Q: What is the target, and where is its site?

A: It is a Halobacterial output domain-containing protein from Halobacteriales, possibly just one domain. The site spans a strand, an acidic loop and a hydrophobic helix face.

Q: These are the starting sequences.

Target: MYEYELDDDEPPSEGIPMVVAAVEDCSLTEMTQLGKRIDPDALNRLLEEAPDDEMRVRFRYSGYGVSVTCDEVRVDEAPADFP

Antibody Fv, numbered sequentially along each chain: VH: DVQLQESGPSLVKPSQTLSLTCSVTGDSITSDNWSWIRKFPGNRLEYMGYVSYSGGTVYNPSLKSRISITRDTSKNQYYLDLNSVTTEDTATYYCANGSLKYWGQGTLVTVSA VL: DIVLTQSPATLSVTPGNSVSLSCRASQSLRLFLHWYQQKSHESPRLLIKYLIILVSGIPSRFRGRGRGTRFRLSINSVETEDFGMYFCQQSLTEIFTFGGGTKLEIK

Co-folded model of the target and the binder:
């Protein structure tokens, strides 16, 4: 489990591929586009309007379980049963 | 496993050029970027620059164009030349890969008359 | 240049106790902050890459945290092999910079 705390002006949609690329030890250009899994603009707007941990979005991205709030990106390695 | 080893003189006179070799084994130097770092007395680390996998270079501006990093892909080696040294260039010099995961053992170079 | 300020300069600890080492940056680094250990007469050893990722072969008692400009390296239950120097390093810019280090020593 990797937990990354977003900076105040760091969009969740930018944080997600950055953390996963670091876990994979690869460049961002080698990553699958986030937009193929979830609409990045819609994600950012949803989480901005629900600060604190009132809204948490969970999905699979690049083989990892991703869980994100306005403040944090969590990346879990490899559970095939992650929603 | 990637291994790096620095070699060169341990004593250099002021105004001369400090020249070091890093020998890389376990991978081709065309597969990564390759760095030089130095550690001054008092434990201050300074990143000096790198040569890229394609042969391009990036240097720390603090070295004022005194620095040259080159490579020889046939020998799997890369090199540091630091011109016009002074006693302030006395340090332990390390070679390392681009991500600074693999380091050589370090070599102390003393600049003294 | 991005300045990294480490504190304290020296930290004395009894083995078995836990510690936290501080690194502060002159600008936001996001996750482009890395931690190294250097023991006497050894080269630096990468412990944590990209703020939070434990390098393979490093004991799980090491943990990185932080956001923005403030970063910490935690060591749970310090062992005698952990004594030495610790450095933070930023990779946000092409020319990396290092903190001044924290010496971890036996109390």
């Amino acid at each position: 489990m990797y937990e990354y705390e977003l900076d105040d002006d760091e969009p969740p949609s930018e944080g997600i591929p950055m953390v996963v690329a670091a876990v994979e030890d690869c460049s961002l250009t080698e990553m699958t586009q986030l937009g193929k899994r979830i609409d990045p603009d819609a994600l950012n707007r949803l989480l901005e309007e629900a600060p604190d941990d009132e809204m948490r979005v969970r999905f699979r991205y690049s083989g990892y379980g991703v869980s994100v709030t306005c403040d944090e990106v969590r990346v879990d390695e490899a559970p095939a049963d992650f929603p | 496993d990637v291994q790096l080893q620095e070699s060169g003189p341990s004593l250099v006179k002021p105004s001369q050029t400090l020249s070091l070799t890093c020998s890389v084994t376990g991978d081709s130097i065309t597969s990564d970027n390759w760095s030089w770092i130095r550690k001054f007395p008092g434990n201050r680390l300074e990143y000096m620059g790198y040569v890229s996998y394609s042969g391009g270079t990036v240097y720390n501006p603090s070295l004022k164009s005194r620095i040259s990093i080159t490579r020889d892909t046939s020998k799997n080696q890369y090199y540091l030349d630091l011109n016009s040294v002074t006693t302030e260039d006395t340090a332990t010099y390390y070679c390392a890969n681009g991500s600074l995961k693999y380091w050589g053992q370090g070599t102390l170079v003393t600049v003294s008359a | 240049d991005i300045v990294l300020t480490q504190s304290p300069a020296t930290l004395s600890v009894t083995p078995g106790n836990s510690v936290s080492l501080s690194c502060r940056a002159s600008q936001s680094l996001r996750l482009f902050l890395h931690w190294y250990q250097q023991k006497s007469h050894e080269s630096p050893r990468l412990l944590i890459k990209y703020l939070i990722i434990l390098v393979s072969g490093i004991p799980s008692r090491f943990r990185g945290r932080g956001r923005g400009t403030r970063f910490r390296l935690s060591i749970n239950s310090v062992e005698t092999e952990d004594f030495g120097m610790y450095f933070c390093q930023q990779s946000l810019t092409e020319i990396f910079t290092f903190g001044g280090g924290t010496k971890l020593e036996i109390k």

What kind of evidence is there?

A: All structures and binding effects are a prediction model's presumably reasonable guesses, not measurements. Each variant is compared with the reference, the best design so far.

Q: What does light Tyr50Phe do?

A: Tyr50, in CDR-L2, rests against target Ala22. The mutation is computed to be neutral. Phenylalanine keeps that contact, so the hydroxyl seems dispensable.

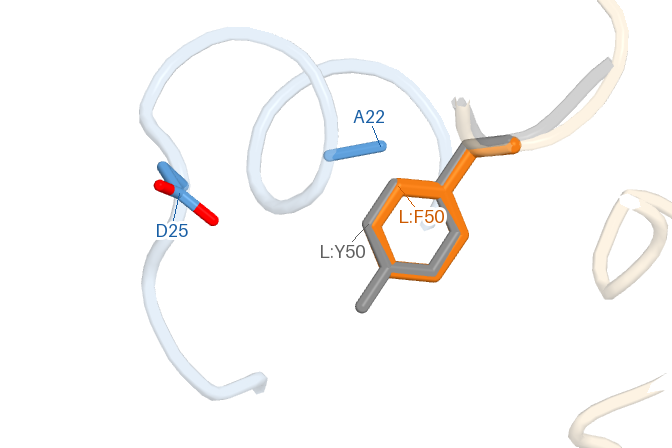
Light Tyr50Phe beside target Ala22 and Asp25, with the old side chain gray, the new orange and target residues blue. Throughout, dashed lines are the polar contacts of just the one model drawn; the text goes by what most predictions agree on, which may be fewer bonds.

Q: And light Lys49Asn+Tyr50Phe?

A: Framework Lys49 forms a salt bridge with target Asp25, while Tyr50 touches Ala22. The computed result is again neutral. Phe50 holds its contact and Asn49 makes no lasting one, suggesting the bridge adds little.

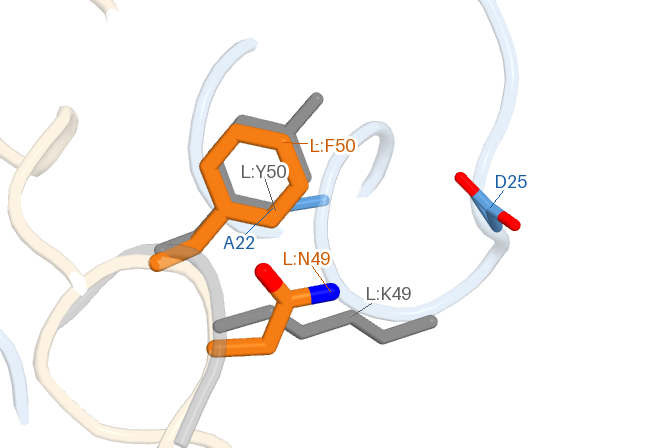
Light Lys49Asn+Tyr50Phe near target Ala22 and Asp25.

Q: What about light Phe32Val?

A: Phe32, in CDR-L1, lies against target Met18. Little change is predicted. Valine loses that contact, but light Arg30 gains salt bridges to target Glu10 and Glu14, perhaps compensating.

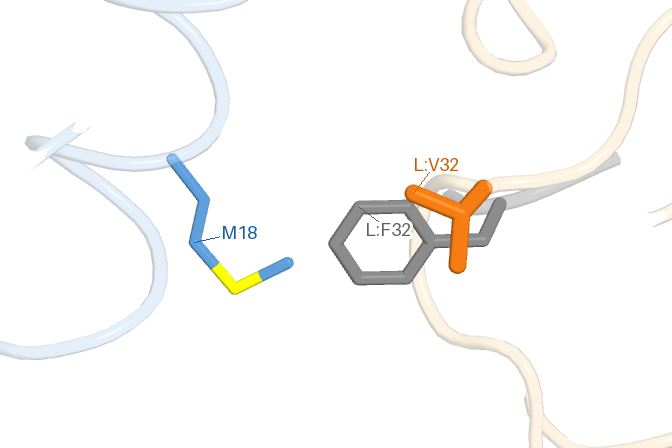
Light Phe32Val near target Met18.

Q: How does light Leu31Lys fare?

A: Leu31, in CDR-L1, nestles among target Tyr4, Met18, Val19 and Ala22. The mutation is computed to be strongly unfavorable. No reliable binding arrangement emerges, probably because burying a charge in this hydrophobic patch is costly.

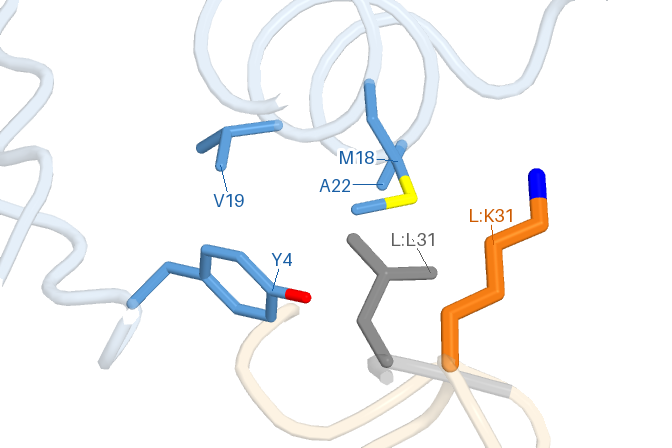
Light Leu31Lys with target Tyr4, Met18, Val19 and Ala22.

Q: And light Phe32Tyr?

A: The original ring leans on target Met18. Adding a hydroxyl is computed to be favorable, and this variant becomes the reference. Tyrosine touches the same methionine, so the contacts do not explain the gain.

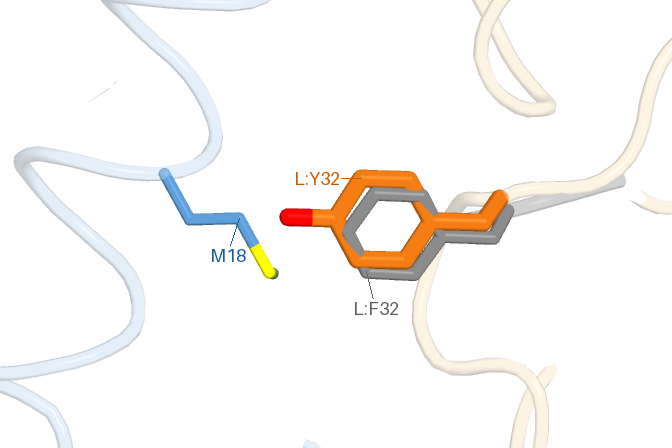
Light Phe32Tyr beside target Met18.

Q: What happens with light Leu31Val+Tyr32Arg?

A: Leu31 fills the target's hydrophobic patch, and Tyr32 meets Met18. Together the mutations are computed to be very unfavorable, and the antibody cannot be placed with confidence. Valine may underfill the patch and arginine may suit Met18 poorly, but their effects are inseparable here.

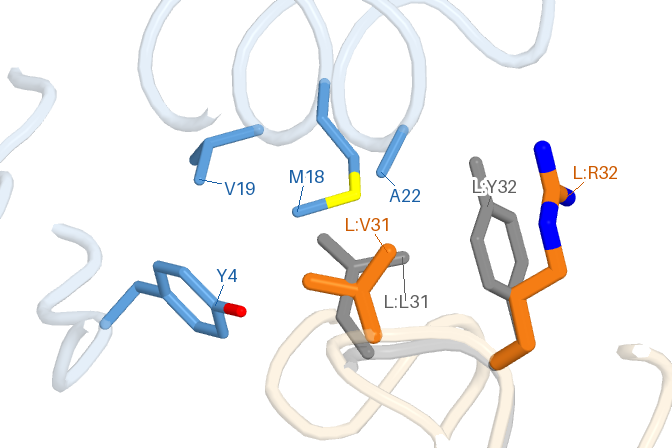
Light Leu31Val+Tyr32Arg with target Tyr4, Met18, Val19 and Ala22.

Q: What about light Ile52Val?

A: Ile52, in CDR-L2, contacts target Tyr2 and Tyr4 on the strand. Shortening it is computed to be unfavorable. Valine reaches only Tyr2, likely giving up useful packing with nothing in return.

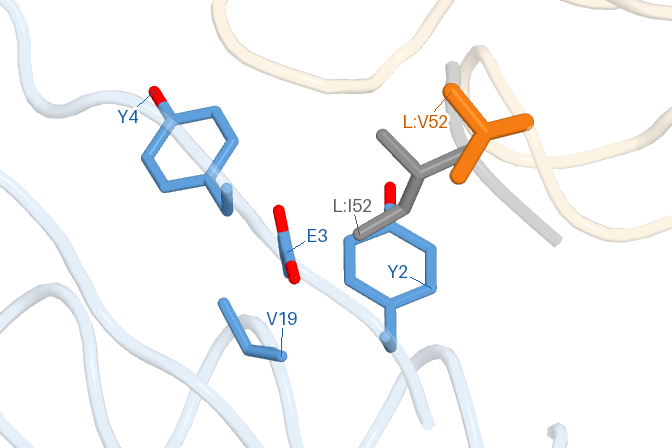
Light Ile52Val near target Tyr2, Glu3, Tyr4 and Val19.

Q: And light Ile53Ala?

A: Ile53, also in CDR-L2, spans target Tyr2, Ala22 and Val23. The computed effect is strongly unfavorable, with no trustworthy placement. A lone methyl group probably cannot bridge strand and helix.

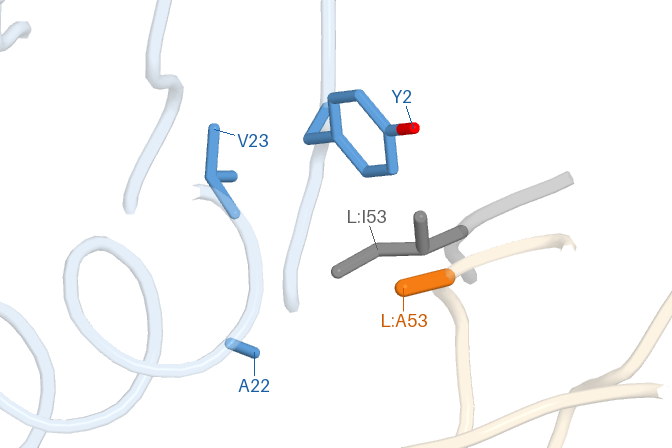
Light Ile53Ala with target Tyr2, Ala22 and Val23.

Q: What does light Ile52Arg do?

A: It replaces the isoleucine touching target Tyr2 and Tyr4, and is computed to be roughly neutral. Arginine keeps Tyr2 and hydrogen-bonds to the target's Glu3 backbone, while light Tyr50 gains a backbone hydrogen bond with Tyr2. These may offset losing Tyr4, light Ile53's contact with Ala22, and light Arg67's salt bridge to target Asp8.

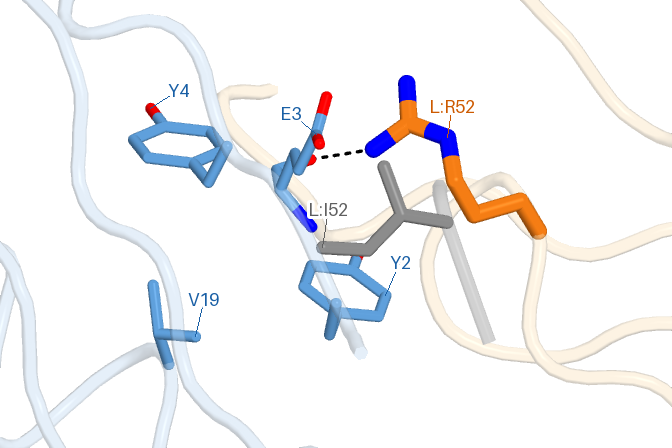
Light Ile52Arg near target Tyr2, Glu3, Tyr4 and Val19.

Q: How about heavy Tyr53Ser + light Ser28Lys?

A: Heavy Tyr53, in CDR-H2, has no persistent target contact; light Ser28, in CDR-L1, hydrogen-bonds to target Asp7. The pair is computed to be favorable and becomes the reference, which retains Tyr32. Heavy Ser53 makes no lasting contact either, whereas Lys28 lies against Asp7 and forms salt bridges with it and Asp9. Matching the acidic loop's charge plausibly helps, though neither mutation is assessed alone.

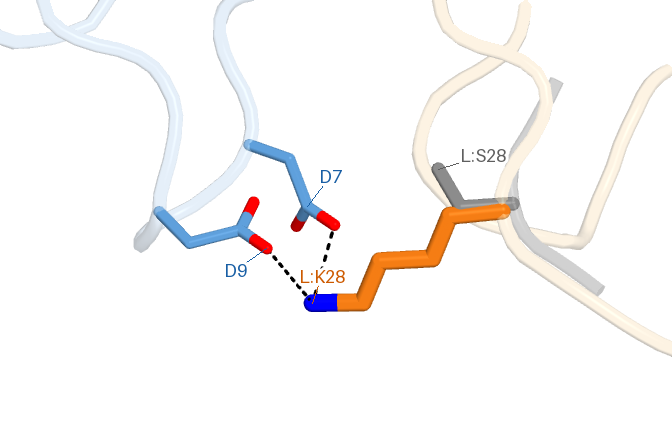
Light Ser28Lys beside target Asp7 and Asp9.

Q: And light Ile53Trp?

A: The isoleucine sits against target Tyr2, Ala22 and Val23. Enlarging it is computed to be markedly unfavorable. Tryptophan keeps Tyr2 and Val23 and reaches Val75, but loses Ala22. Given alanine's result, this spot seems to need a particular size and shape.

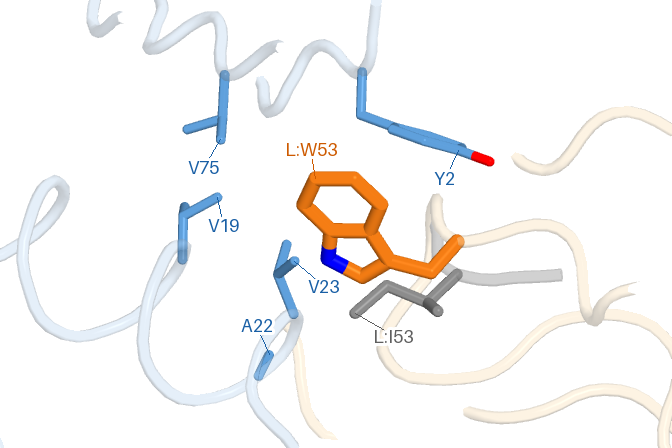
Light Ile53Trp with target Tyr2, Val19, Ala22, Val23 and Val75.

Q: What about light Lys49His?

A: Lys49 pairs with target Asp25. The prediction is essentially unchanged. Histidine only grazes Asp25, again suggesting an expendable salt bridge.

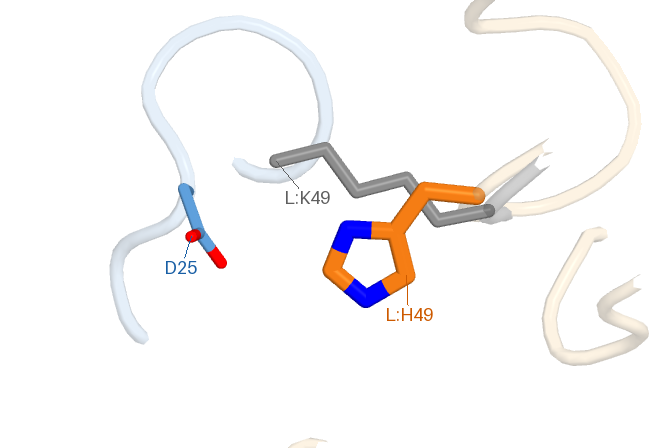
Light Lys49His near target Asp25.

Q: How does light Leu31Asp fare?

A: Leucine contacts target Tyr4, Met18, Val19 and Ala22. Its replacement is computed to be highly unfavorable. Aspartate retains only Tyr4 and Met18, and light Tyr32 loses Met18. The patch apparently tolerates neither charge.

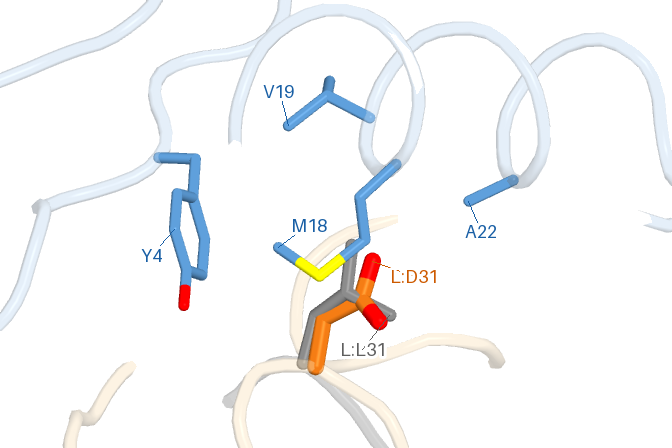
Light Leu31Asp with target Tyr4, Met18, Val19 and Ala22.

Q: And light Lys28Ser+Tyr32Phe?

A: Lys28 bridges to target Asp7 and Asp9, and Tyr32 rests on Met18. Reverting both is computed to be strongly unfavorable. Serine scarcely reaches Asp7, while phenylalanine keeps Met18. This restores the starting light chain, so heavy Ser53 alone seems unable to sustain the gains, though the two reversions cannot be weighed separately.

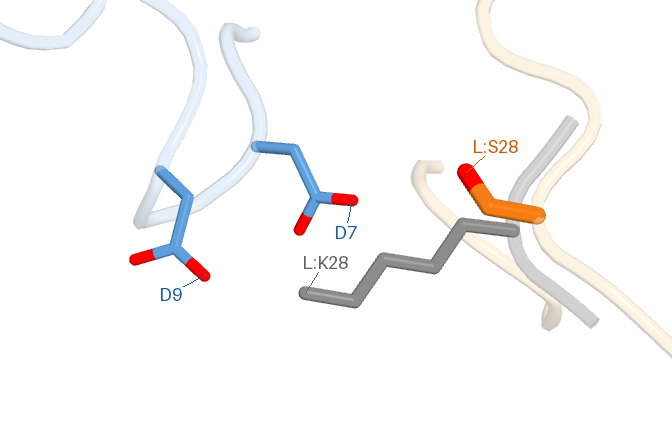
Light Lys28Ser beside target Asp7 and Asp9.

Q: What does light Arg30Val+Tyr32Trp do?

A: Both CDR-L1 residues touch target Met18 in the reference. The combination is computed to be very unfavorable. Val30 keeps Met18, Trp32 has no stable contact, and light Arg63 gains a salt bridge to target Glu3. Lost positive charge near the acidic loop, an oversized ring, or both may be responsible.

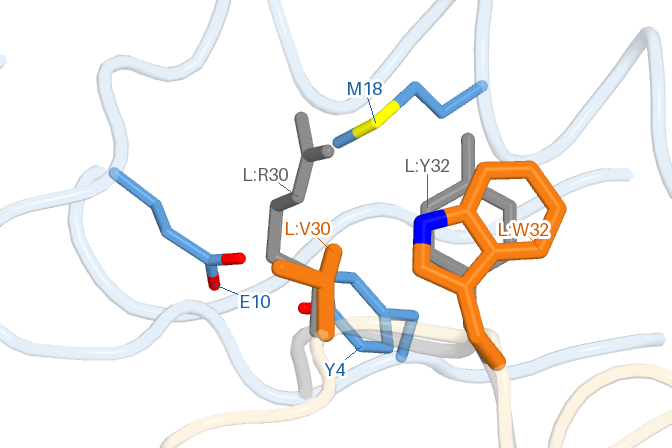
Light Arg30Val+Tyr32Trp with target Tyr4, Glu10 and Met18.

Q: Which design is best overall?

A: The one carrying heavy Tyr53Ser + light Ser28Lys+Phe32Tyr. It is computed to be far more favorable than the start, with moderate confidence in its interface.

Its sequences are: VH: DVQLQESGPSLVKPSQTLSLTCSVTGDSITSDNWSWIRKFPGNRLEYMGYVSSSGGTVYNPSLKSRISITRDTSKNQYYLDLNSVTTEDTATYYCANGSLKYWGQGTLVTVSA VL: DIVLTQSPATLSVTPGNSVSLSCRASQKLRLYLHWYQQKSHESPRLLIKYLIILVSGIPSRFRGRGRGTRFRLSINSVETEDFGMYFCQQSLTEIFTFGGGTKLEIK

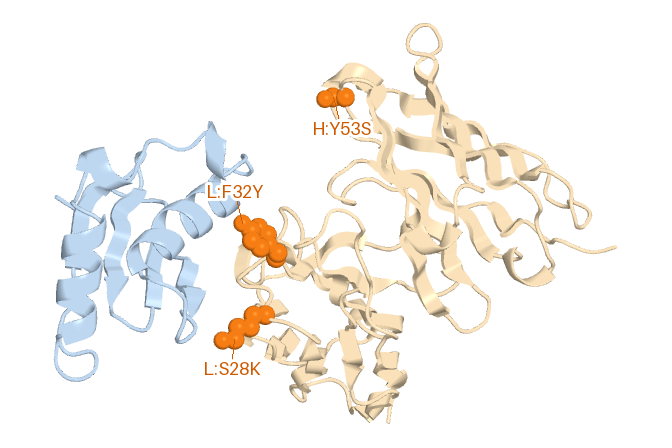
The final complex, with the target pale blue, the binder pale orange and side chains differing from the start as orange spheres.

Q: What does this target want from a binder?

A: The predictions favor a hydrophobic center with positive charge beside it, all supplied here by the light chain. Medium-sized aliphatic side chains carry the center: Leu31 against target Tyr4, Met18, Val19 and Ala22, and Ile53 against Tyr2, Ala22 and Val23. Light Leu51 and Ile52 cover the strand's tyrosines, although arginine is tolerated at 52. Tyrosine is preferred at light 32, beside target Met18.

At the acidic loop, the best design places light Lys28 by target Asp7 and Asp9 and light Arg67 by Asp7, though neither contribution is isolated. Light 49 and the hydroxyl of Tyr50 look adaptable. The predictions argue against charge at light 31, much smaller or larger side chains at light 53, and trimming light 52 to valine.